Student: The target is a bacterial HicB family protein: MKNMMEYEGYFGSVNYNDEDEVFYGKVEYIRSLISYEGHDVPSLKANFQEAVDDYLVICKDQGIEPEKPFKGSFNIRTGSDLHRQAAIAAQQRGMNLNKFIAEAIKEYLK

The starting nanobody, numbered sequentially, is: EVQLLESGGGEVQPGGSLRLSCAASGFLLSINRNSWYRQAPGKQREWVSTIGLLGGLKYAESVKGRFTISRDNAKNTLYLQMSSLRAEDTAVYYCATRVTTVSGGLITIQTYWGQGTLVTVKP

Folding the sequences together gives this model.
Amino acid sequence: MKNMMEYEGYFGSVNYNDEDEVFYGKVEYIRSLISYEGHDVPSLKANFQEAVDDYLVICKDQGIEPEKPFKGSFNIRTGSDLHRQAAIAAQQRGMNLNKFIAEAIKEYLK
Amino acid sequence: EVQLLESGGGEVQPGGSLRLSCAASGFLLSINRNSWYRQAPGKQREWVSTIGLLGGLKYAESVKGRFTISRDNAKNTLYLQMSSLRAEDTAVYYCATRVTTVSGGLITIQTYWGQGTLVTVKP
């Protein structure tokens, strides 16, 4: 990811607040709000990595499956009619529904 | 309401000792990462010491062997025992906690700061 720190498969944003002379950011592409700050680049990186480590420890302690950005797997709700149409279209093309949906997303992103 | 309140600062002669306290309310220190920072006049705030989530203790090189971080879970209070104090230890000392909230399977981690307590080591 461009202009982000990366650690253990997580991505951290980097921002600067001139009024407070502080770098800050959060872990991106997950729903949890995992924030960090630092007063220079080395401390910002260290605090990002610590925040990710702390998040993983807390998930284990709480019995929560850690969120992962871009796992390649997600749930959608389409309603019954669109679900039926997608299933029929996938069958007609000789592919399973997952593959059909992935191709449809790829085509839409063009 | 999350609050951190430092106390125990004051004036001390070189070579002296002080014990700083940080009383926490609205959350438990024992399940969060707790740190001390300090800021000398005209300088950026710098890290001093941390108790990690698993209890590991870490110290900045400048204070190793002189400062001891500890926590009393029953009193929900973080301490910094400072000894062999030097003029360069003069600063406002801040307690900081990376507080975790869990709700609906989502985790929020944010850093909260106390107001600081002044430590002055006389020249």
């Amino acid at each position: 990811m461009k202009n982000m720190m990366e650690y253990e498969g997580y991505f951290g944003s980097v921002n600067y607040n001139d009024e407070d002379e502080v770098f800050y950011g959060k872990v991106e592409y997950i729903r949890s709000l995992i924030s960090y700050e630092g007063h220079d680049v080395p401390s910002l990186k260290a605090n990002f990595q610590e925040a990710v480590d702390d998040y993983l420890v807390i998930c284990k302690d709480q019995g929560i499956e850690p969120e992962k950005p871009f796992k390649g797997s997600f749930n959608i709700r389409t309603g019954s009619d669109l679900h039926r149409q997608a299933a029929i279209a996938a069958q007609q093309r000789g592919m399973n529904l997952n593959k059909f949906i992935a191709e449809a997303i790829k085509e839409y992103l063009k | 309401e999350v609050q951190l309140l430092e106390s125990g600062g004051g004036e001390v002669q070189p070579g002296g000792s002080l014990r700083l306290s940080c009383a926490a309310s609205g959350f438990l220190l024992s399940i969060n990462r707790n740190s001390w920072y300090r800021q000398a006049p005209g300088k950026q705030r710098e890290w001093v010491s941390t108790i990690g989530l698993l209890g590991g203790l870490k110290y900045a090189e400048s204070v190793k062997g002189r400062f001891t971080i500890s926590r009393d879970n029953a009193k929900n209070t973080l301490y910094l025992q400072m000894s062999s104090l030097r003029a360069e230890d003069t600063a406002v000392y801040y307690c900081a906690t990376r507080v975790t909230t869990v709700s609906g399977g989502l985790i929020t981690i944010q850093t909260y700061w106390g107001q600081g307590t002044l430590v002055t080591v006389k020249p």

All structures and effects on binding here are computed predictions, not measurements.

Compared with the start, does the nanobody mutant T100V, I107T, I109W bind better?

Tutor: No, predicted binding declines sharply. In the start, our working design for now, I107 and I109 in the CDR3 loop pair their backbones with the target's L33 to S35 strand, while their side chains rest against I34 and Y55. The mutant cannot be placed reliably. Polar threonine and bulky tryptophan may both fit this hydrophobic surface poorly.

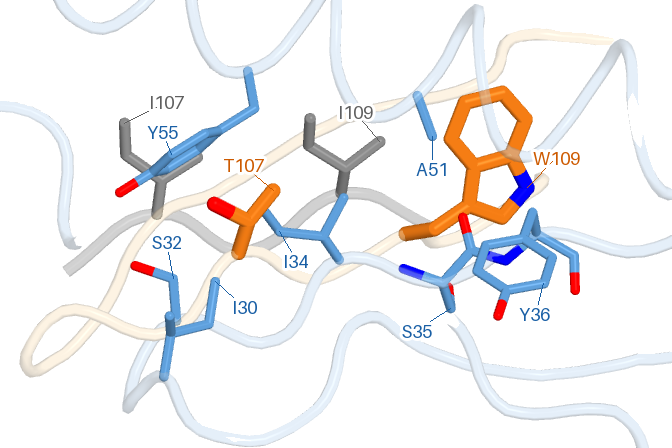
I109W and I107T are overlaid on the earlier pose near target I34 and Y55, with old side chains gray, new ones orange and target residues blue. The close-ups each come from a single predicted structure, whose polar contacts are dashed; only those that persist from model to model count as bonds in the text.

Student: True or false: with N34S, T100F and V102I, the binder no longer binds as well as the working design.

Tutor: True, it is predicted to bind far less well. Binder T100 and V102 originally touch target I58 and Q62, respectively, while binder N34 has no stable partner. Larger side chains might crowd that helix, but there is no dependable pose to check.

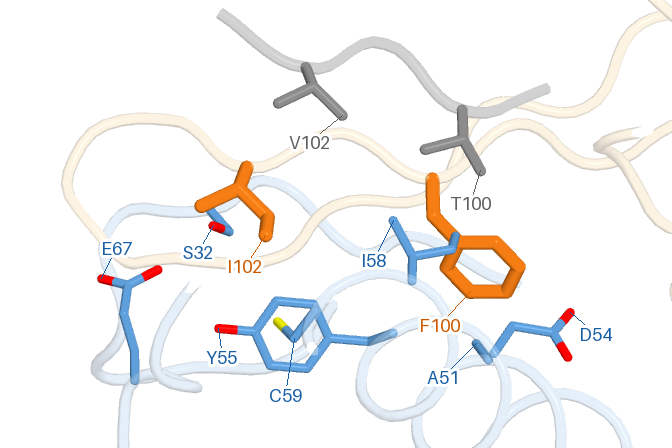
T100F and V102I are overlaid on the earlier pose near target D54, Y55 and I58.

Student: How do R33K, Q110N and T111R alter recognition of the target?

Tutor: Predicted recognition worsens greatly, leaving no trustworthy pose. R33 in CDR1 normally forms salt bridges with target E50 and D54, whereas binder Q110 and T111 only graze the strand. Lysine keeps the charge but may lack arginine's reach, though its effect is not isolated.

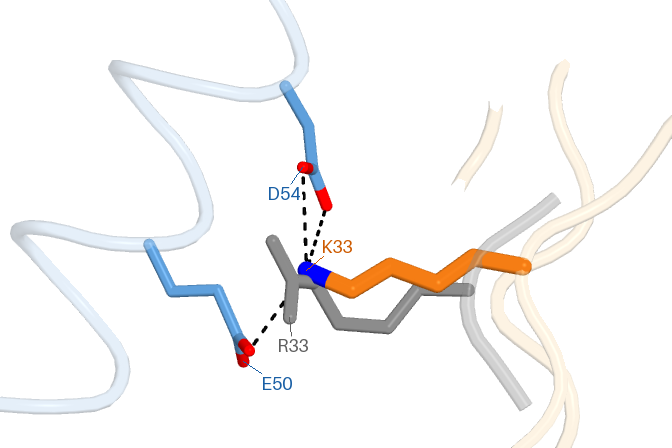
R33K is shown with target E50 and D54.

Student: Does the T108F, Q110N mutant improve on the working design?

Tutor: Yes, predicted binding improves, and both substitutions carry forward. Phenylalanine lies against target L33 as threonine did, offering more hydrophobic surface, while asparagine turns a glancing contact with target S35 into a hydrogen bond. Either could contribute.

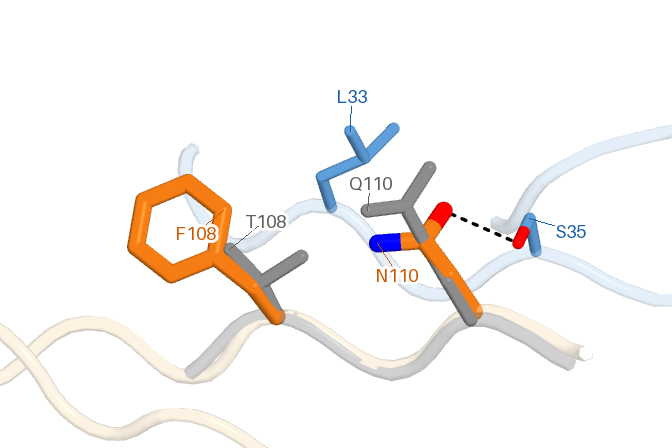
Q110N and T108F are shown with target L33 and S35.

Student: True or false: L106G weakens binding.

Tutor: True, and the predicted loss is large. Binder L106 leans on R31 in a target loop; with glycine, no convincing pose emerges. Removing the side chain probably costs that contact and loosens CDR3 just before its paired strand.

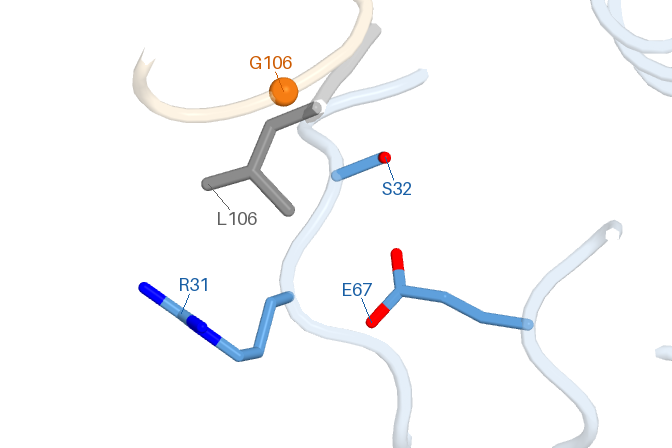
L106G is shown with target R31, S32 and E67.

Student: How do L53I and N110Q alter recognition?

Tutor: Predicted recognition is essentially unchanged, so the working design stays. In CDR2, isoleucine covers target D54, V57 and I58 just as leucine does. Glutamine trades the hydrogen bond to target S35 for contact with L33, suggesting that bond is dispensable.

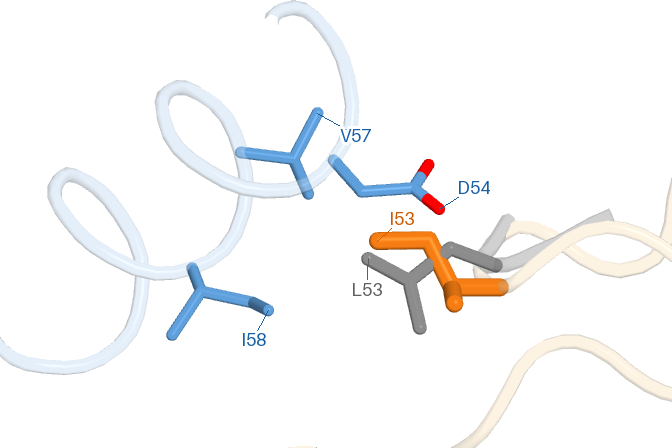
L53I is shown with target D54, V57 and I58.

Student: Is binding improved with L106P, F108T and N110Y?

Tutor: No, predicted binding declines. Proline still meets target R31, adding S32, and threonine still meets L33, but tyrosine loses the S35 hydrogen bond. Binder V102 also leaves target Q62, and binder I107 leaves target I34 and I58, hinting that the loop shifts.

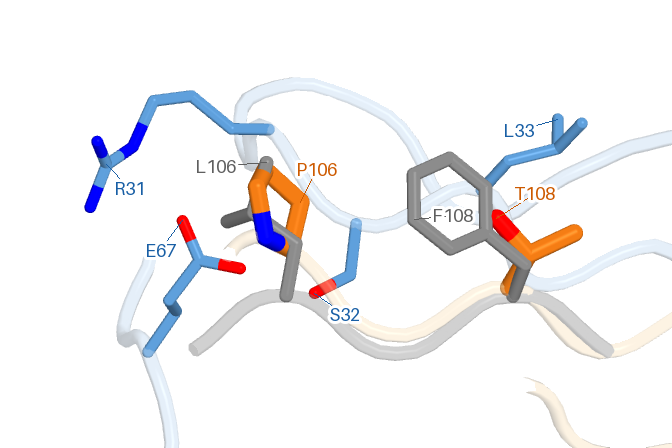
L106P and F108T are shown with target R31, S32 and L33.

Student: True or false: with L53F, G105Y and L106V, the binder falls behind the working design.

Tutor: True, it is expected to bind less well. Tyrosine makes fuller contact with target I64, but phenylalanine loses I58 and valine meets S32 instead of R31. The salt bridge from binder R33 to target E50 also disappears, so several losses may outweigh one gain.

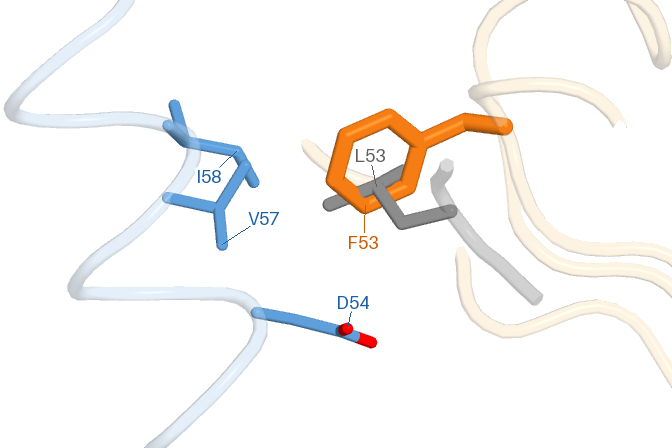
L53F is shown with target D54, V57 and I58.

Student: What do L53H and G105A do to recognition?

Tutor: Modelled recognition worsens. Histidine gives up leucine's hold on target D54, V57 and I58, while alanine merely brushes S32 and I64. That helix patch seems to prefer an aliphatic partner.

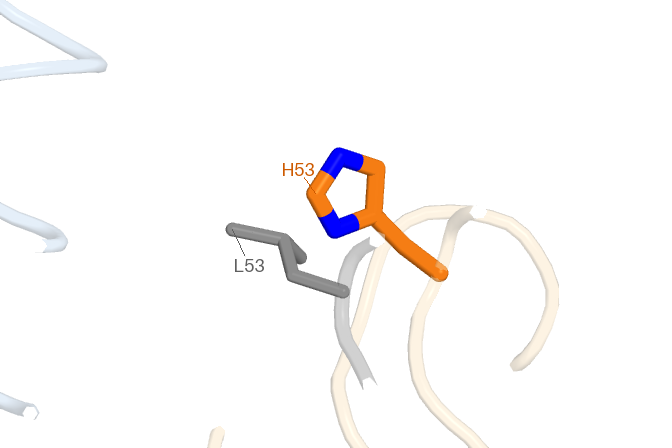
L53H is shown with the old binder overlaid on the new pose and no target residue close enough to draw.

Student: Does the R98M, I109L mutant bind better?

Tutor: No, predicted binding declines. Methionine in CDR3 drops arginine's salt bridges to target E50 and D54 and makes only faint contacts. Leucine preserves the backbone pairing but exchanges target D54 and Y55 for I58. This mutant alone cannot separate the two effects.

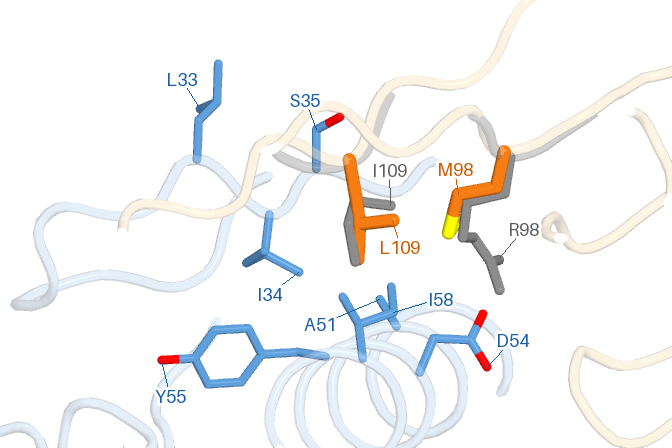
I109L and R98M are shown with target I34, D54, Y55 and I58.

Student: True or false: with I31K, the binder no longer binds as well.

Tutor: False; it is predicted to bind better, and I31K joins the working design. Neither residue at this CDR1 position touches the target consistently, so the contacts do not explain the gain.

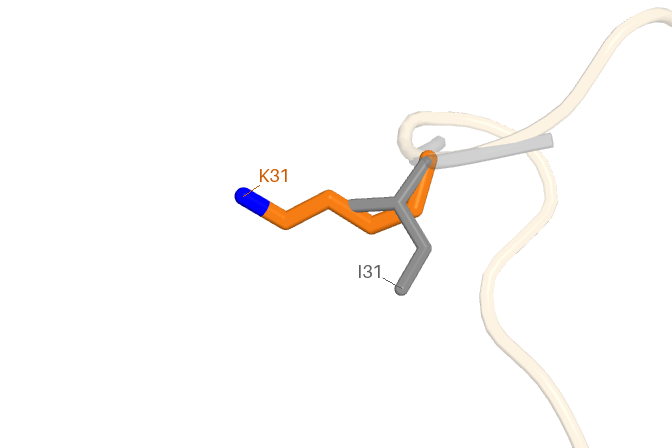
I31K is shown with no target residue close enough to draw.

Student: How do F108S and I109N alter recognition?

Tutor: Predicted recognition worsens. Serine still touches target L33. Asparagine hydrogen-bonds to target S35 but loses the backbone pairing there and the packing against D54 and Y55; binder N110 loses its hydrogen bond too. Polar contacts seem a poor exchange for hydrophobic coverage here.

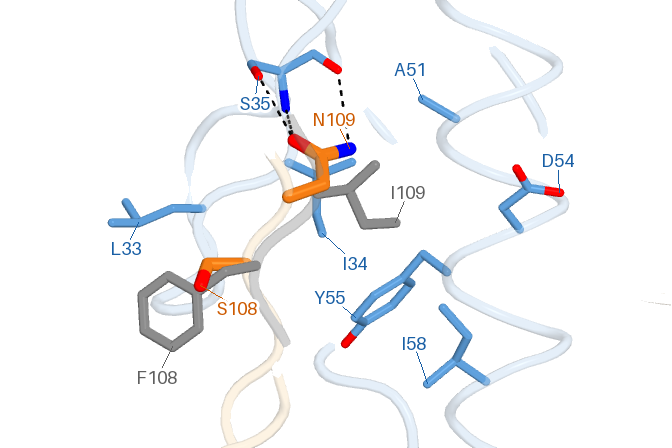
I109N and F108S are shown with target L33, I34, S35 and Y55.

Student: Do T100Y, I107N and I109Q improve on the working design?

Tutor: No, computed binding falls steeply. Tyrosine adds a hydrogen bond to target D54, but asparagine loses I58, C59 and I64, and glutamine loses D54, Y55 and the backbone pairing with S35. Making both isoleucines polar probably strips out the interface's hydrophobic core.

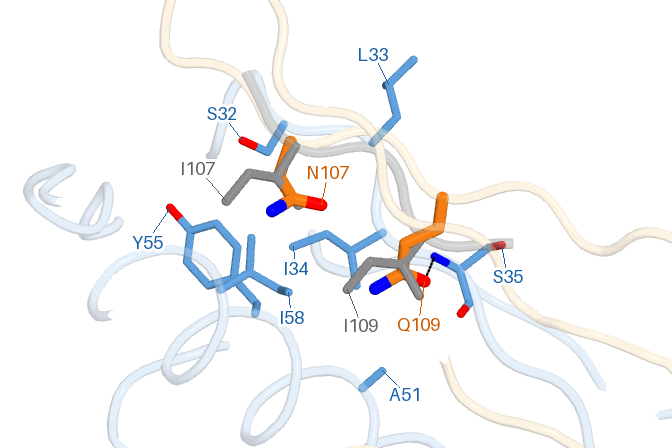
I107N and I109Q are shown with target I34, S35, Y55 and I58.

Student: True or false: R98Y, G105L and F108P weaken binding.

Tutor: True, predicted binding is far weaker, and the mutant's placement is uncertain. Tyrosine cannot reproduce arginine's salt bridges to target E50 and D54, and leucine adds bulk near I64. Proline, replacing the ring on target L33, may distort the paired strand, but no single cause is established.

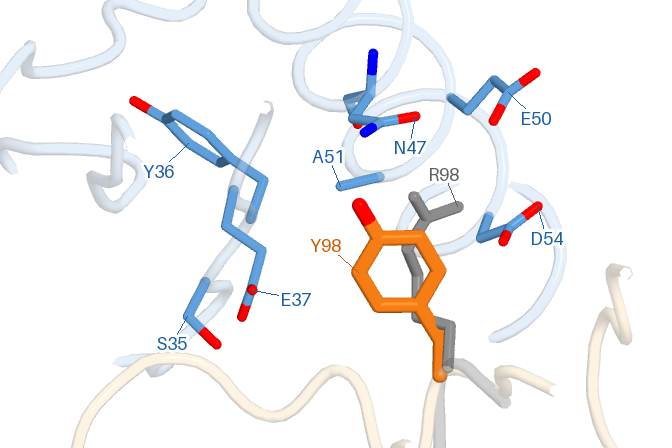
R98Y is overlaid on the earlier pose near target Y36, E50 and D54.

Student: How do R98M and F108T affect recognition?

Tutor: Predicted recognition is about the same, so neither is adopted. Methionine swaps the salt bridges for packing against target A51, threonine keeps L33, and binder T111 gains target E37. Methionine thus appears tolerable, which points toward I109L as the likelier problem in the earlier pair.

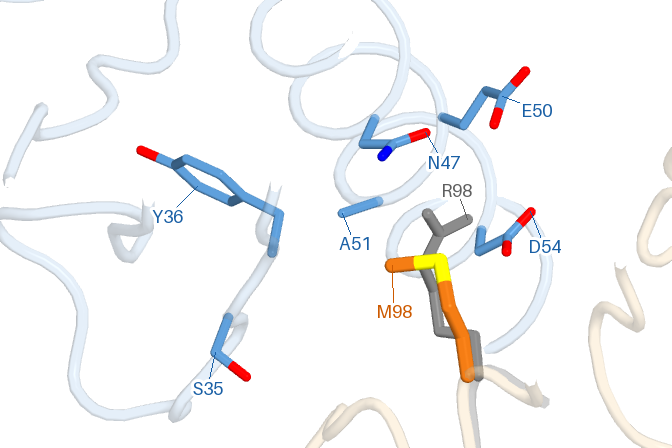
R98M is shown with target E50, A51 and D54.

Student: Does I107Y alone improve binding?

Tutor: No, predicted binding declines greatly. Tyrosine keeps the backbone bonds and adds a hydrogen bond to target Q62, but loses I64. Binder V102 parts from target Q62, and binder I109 from target D54. The ring is probably too large to fit without disturbing its neighbours.

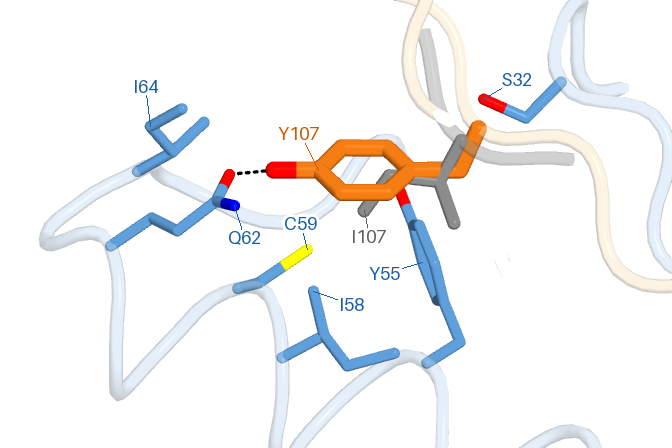
I107Y is shown with target Y55, I58, Q62 and I64.

Student: True or false: with L53P, T100I and I107F, the binder binds less well.

Tutor: True, according to the prediction. Proline loses target V57, while isoleucine and phenylalanine retain their predecessors' partners. Binder V102 and I109 lose the same contacts as with I107Y, again suggesting that a ring at binder position 107 displaces the loop.

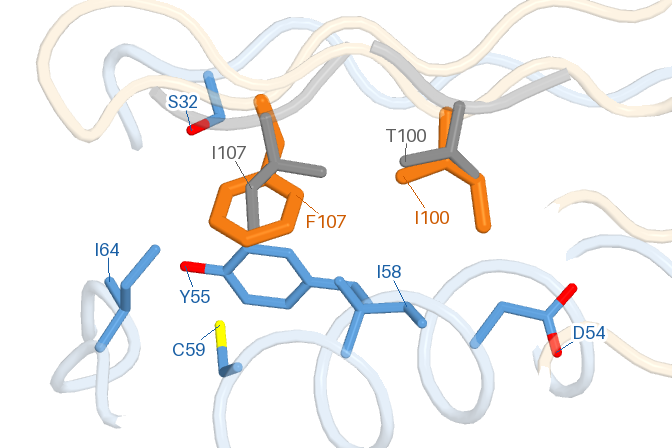
I107F and T100I are shown with target Y55, I58, C59 and I64.

Student: How do L29V, R98M and N110Q alter recognition?

Tutor: Predicted recognition improves, and all three are kept. Methionine forgoes the salt bridges and settles against target Y36, a suitable aromatic partner for its flexible, nonpolar chain. Glutamine only skims target S35, losing the hydrogen bond, and binder position 29 has no lasting contact either way. Binder L54 gains target V57, but does so in poorer mutants too. No substitution can take sole credit.

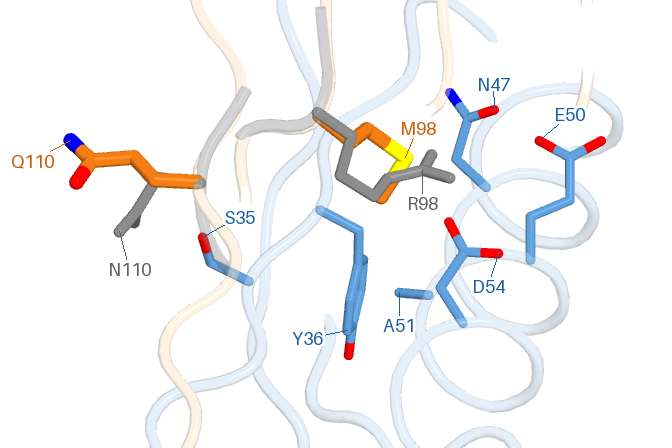
R98M and N110Q are shown with target S35, Y36, E50 and D54.

Student: Which design is best overall?

Tutor: That last mutant, which is predicted to bind far better than the start. It carries L29V, I31K, R98M and T108F, with position 110 back to glutamine: EVQLLESGGGEVQPGGSLRLSCAASGFLVSKNRNSWYRQAPGKQREWVSTIGLLGGLKYAESVKGRFTISRDNAKNTLYLQMSSLRAEDTAVYYCATMVTTVSGGLIFIQTYWGQGTLVTVKP

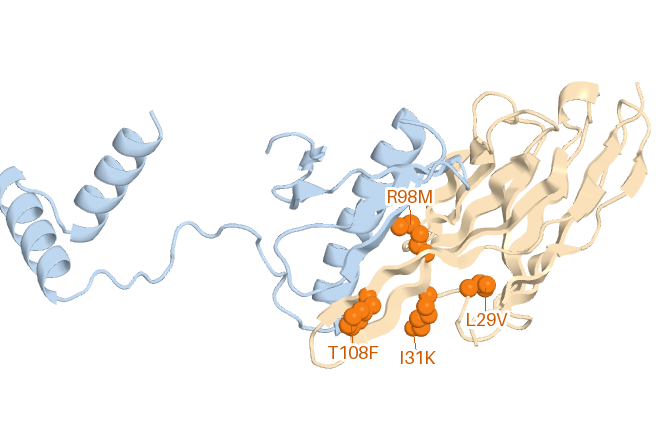
The final complex shows the target in pale blue and the binder in pale orange, with side chains that differ from the start as orange spheres.

Student: What does this target want from a binder?

Tutor: The predictions favor a CDR3 that pairs its backbone with target L33 to S35, with isoleucines at binder positions 107 and 109 covering the hydrophobic surface around target I34, Y55 and I58. Beside them, they favor binder L106 against target R31, and leucine or isoleucine at binder position 53 against target V57 and I58.

The best design also keeps R33 opposite the target's acidic E50 and D54, and sets M98 on target Y36 and F108 on target L33, although the evidence for these comes from combined substitutions. Neither the salt bridges from binder position 98 nor the hydrogen bond from 110 appears essential.

The predictions argue against glycine at binder position 106, aromatic or polar replacements at 107 and 109, and, more tentatively, proline in or beside the paired strand. They favor preserving a close hydrophobic fit over adding hydrogen bonds at its expense.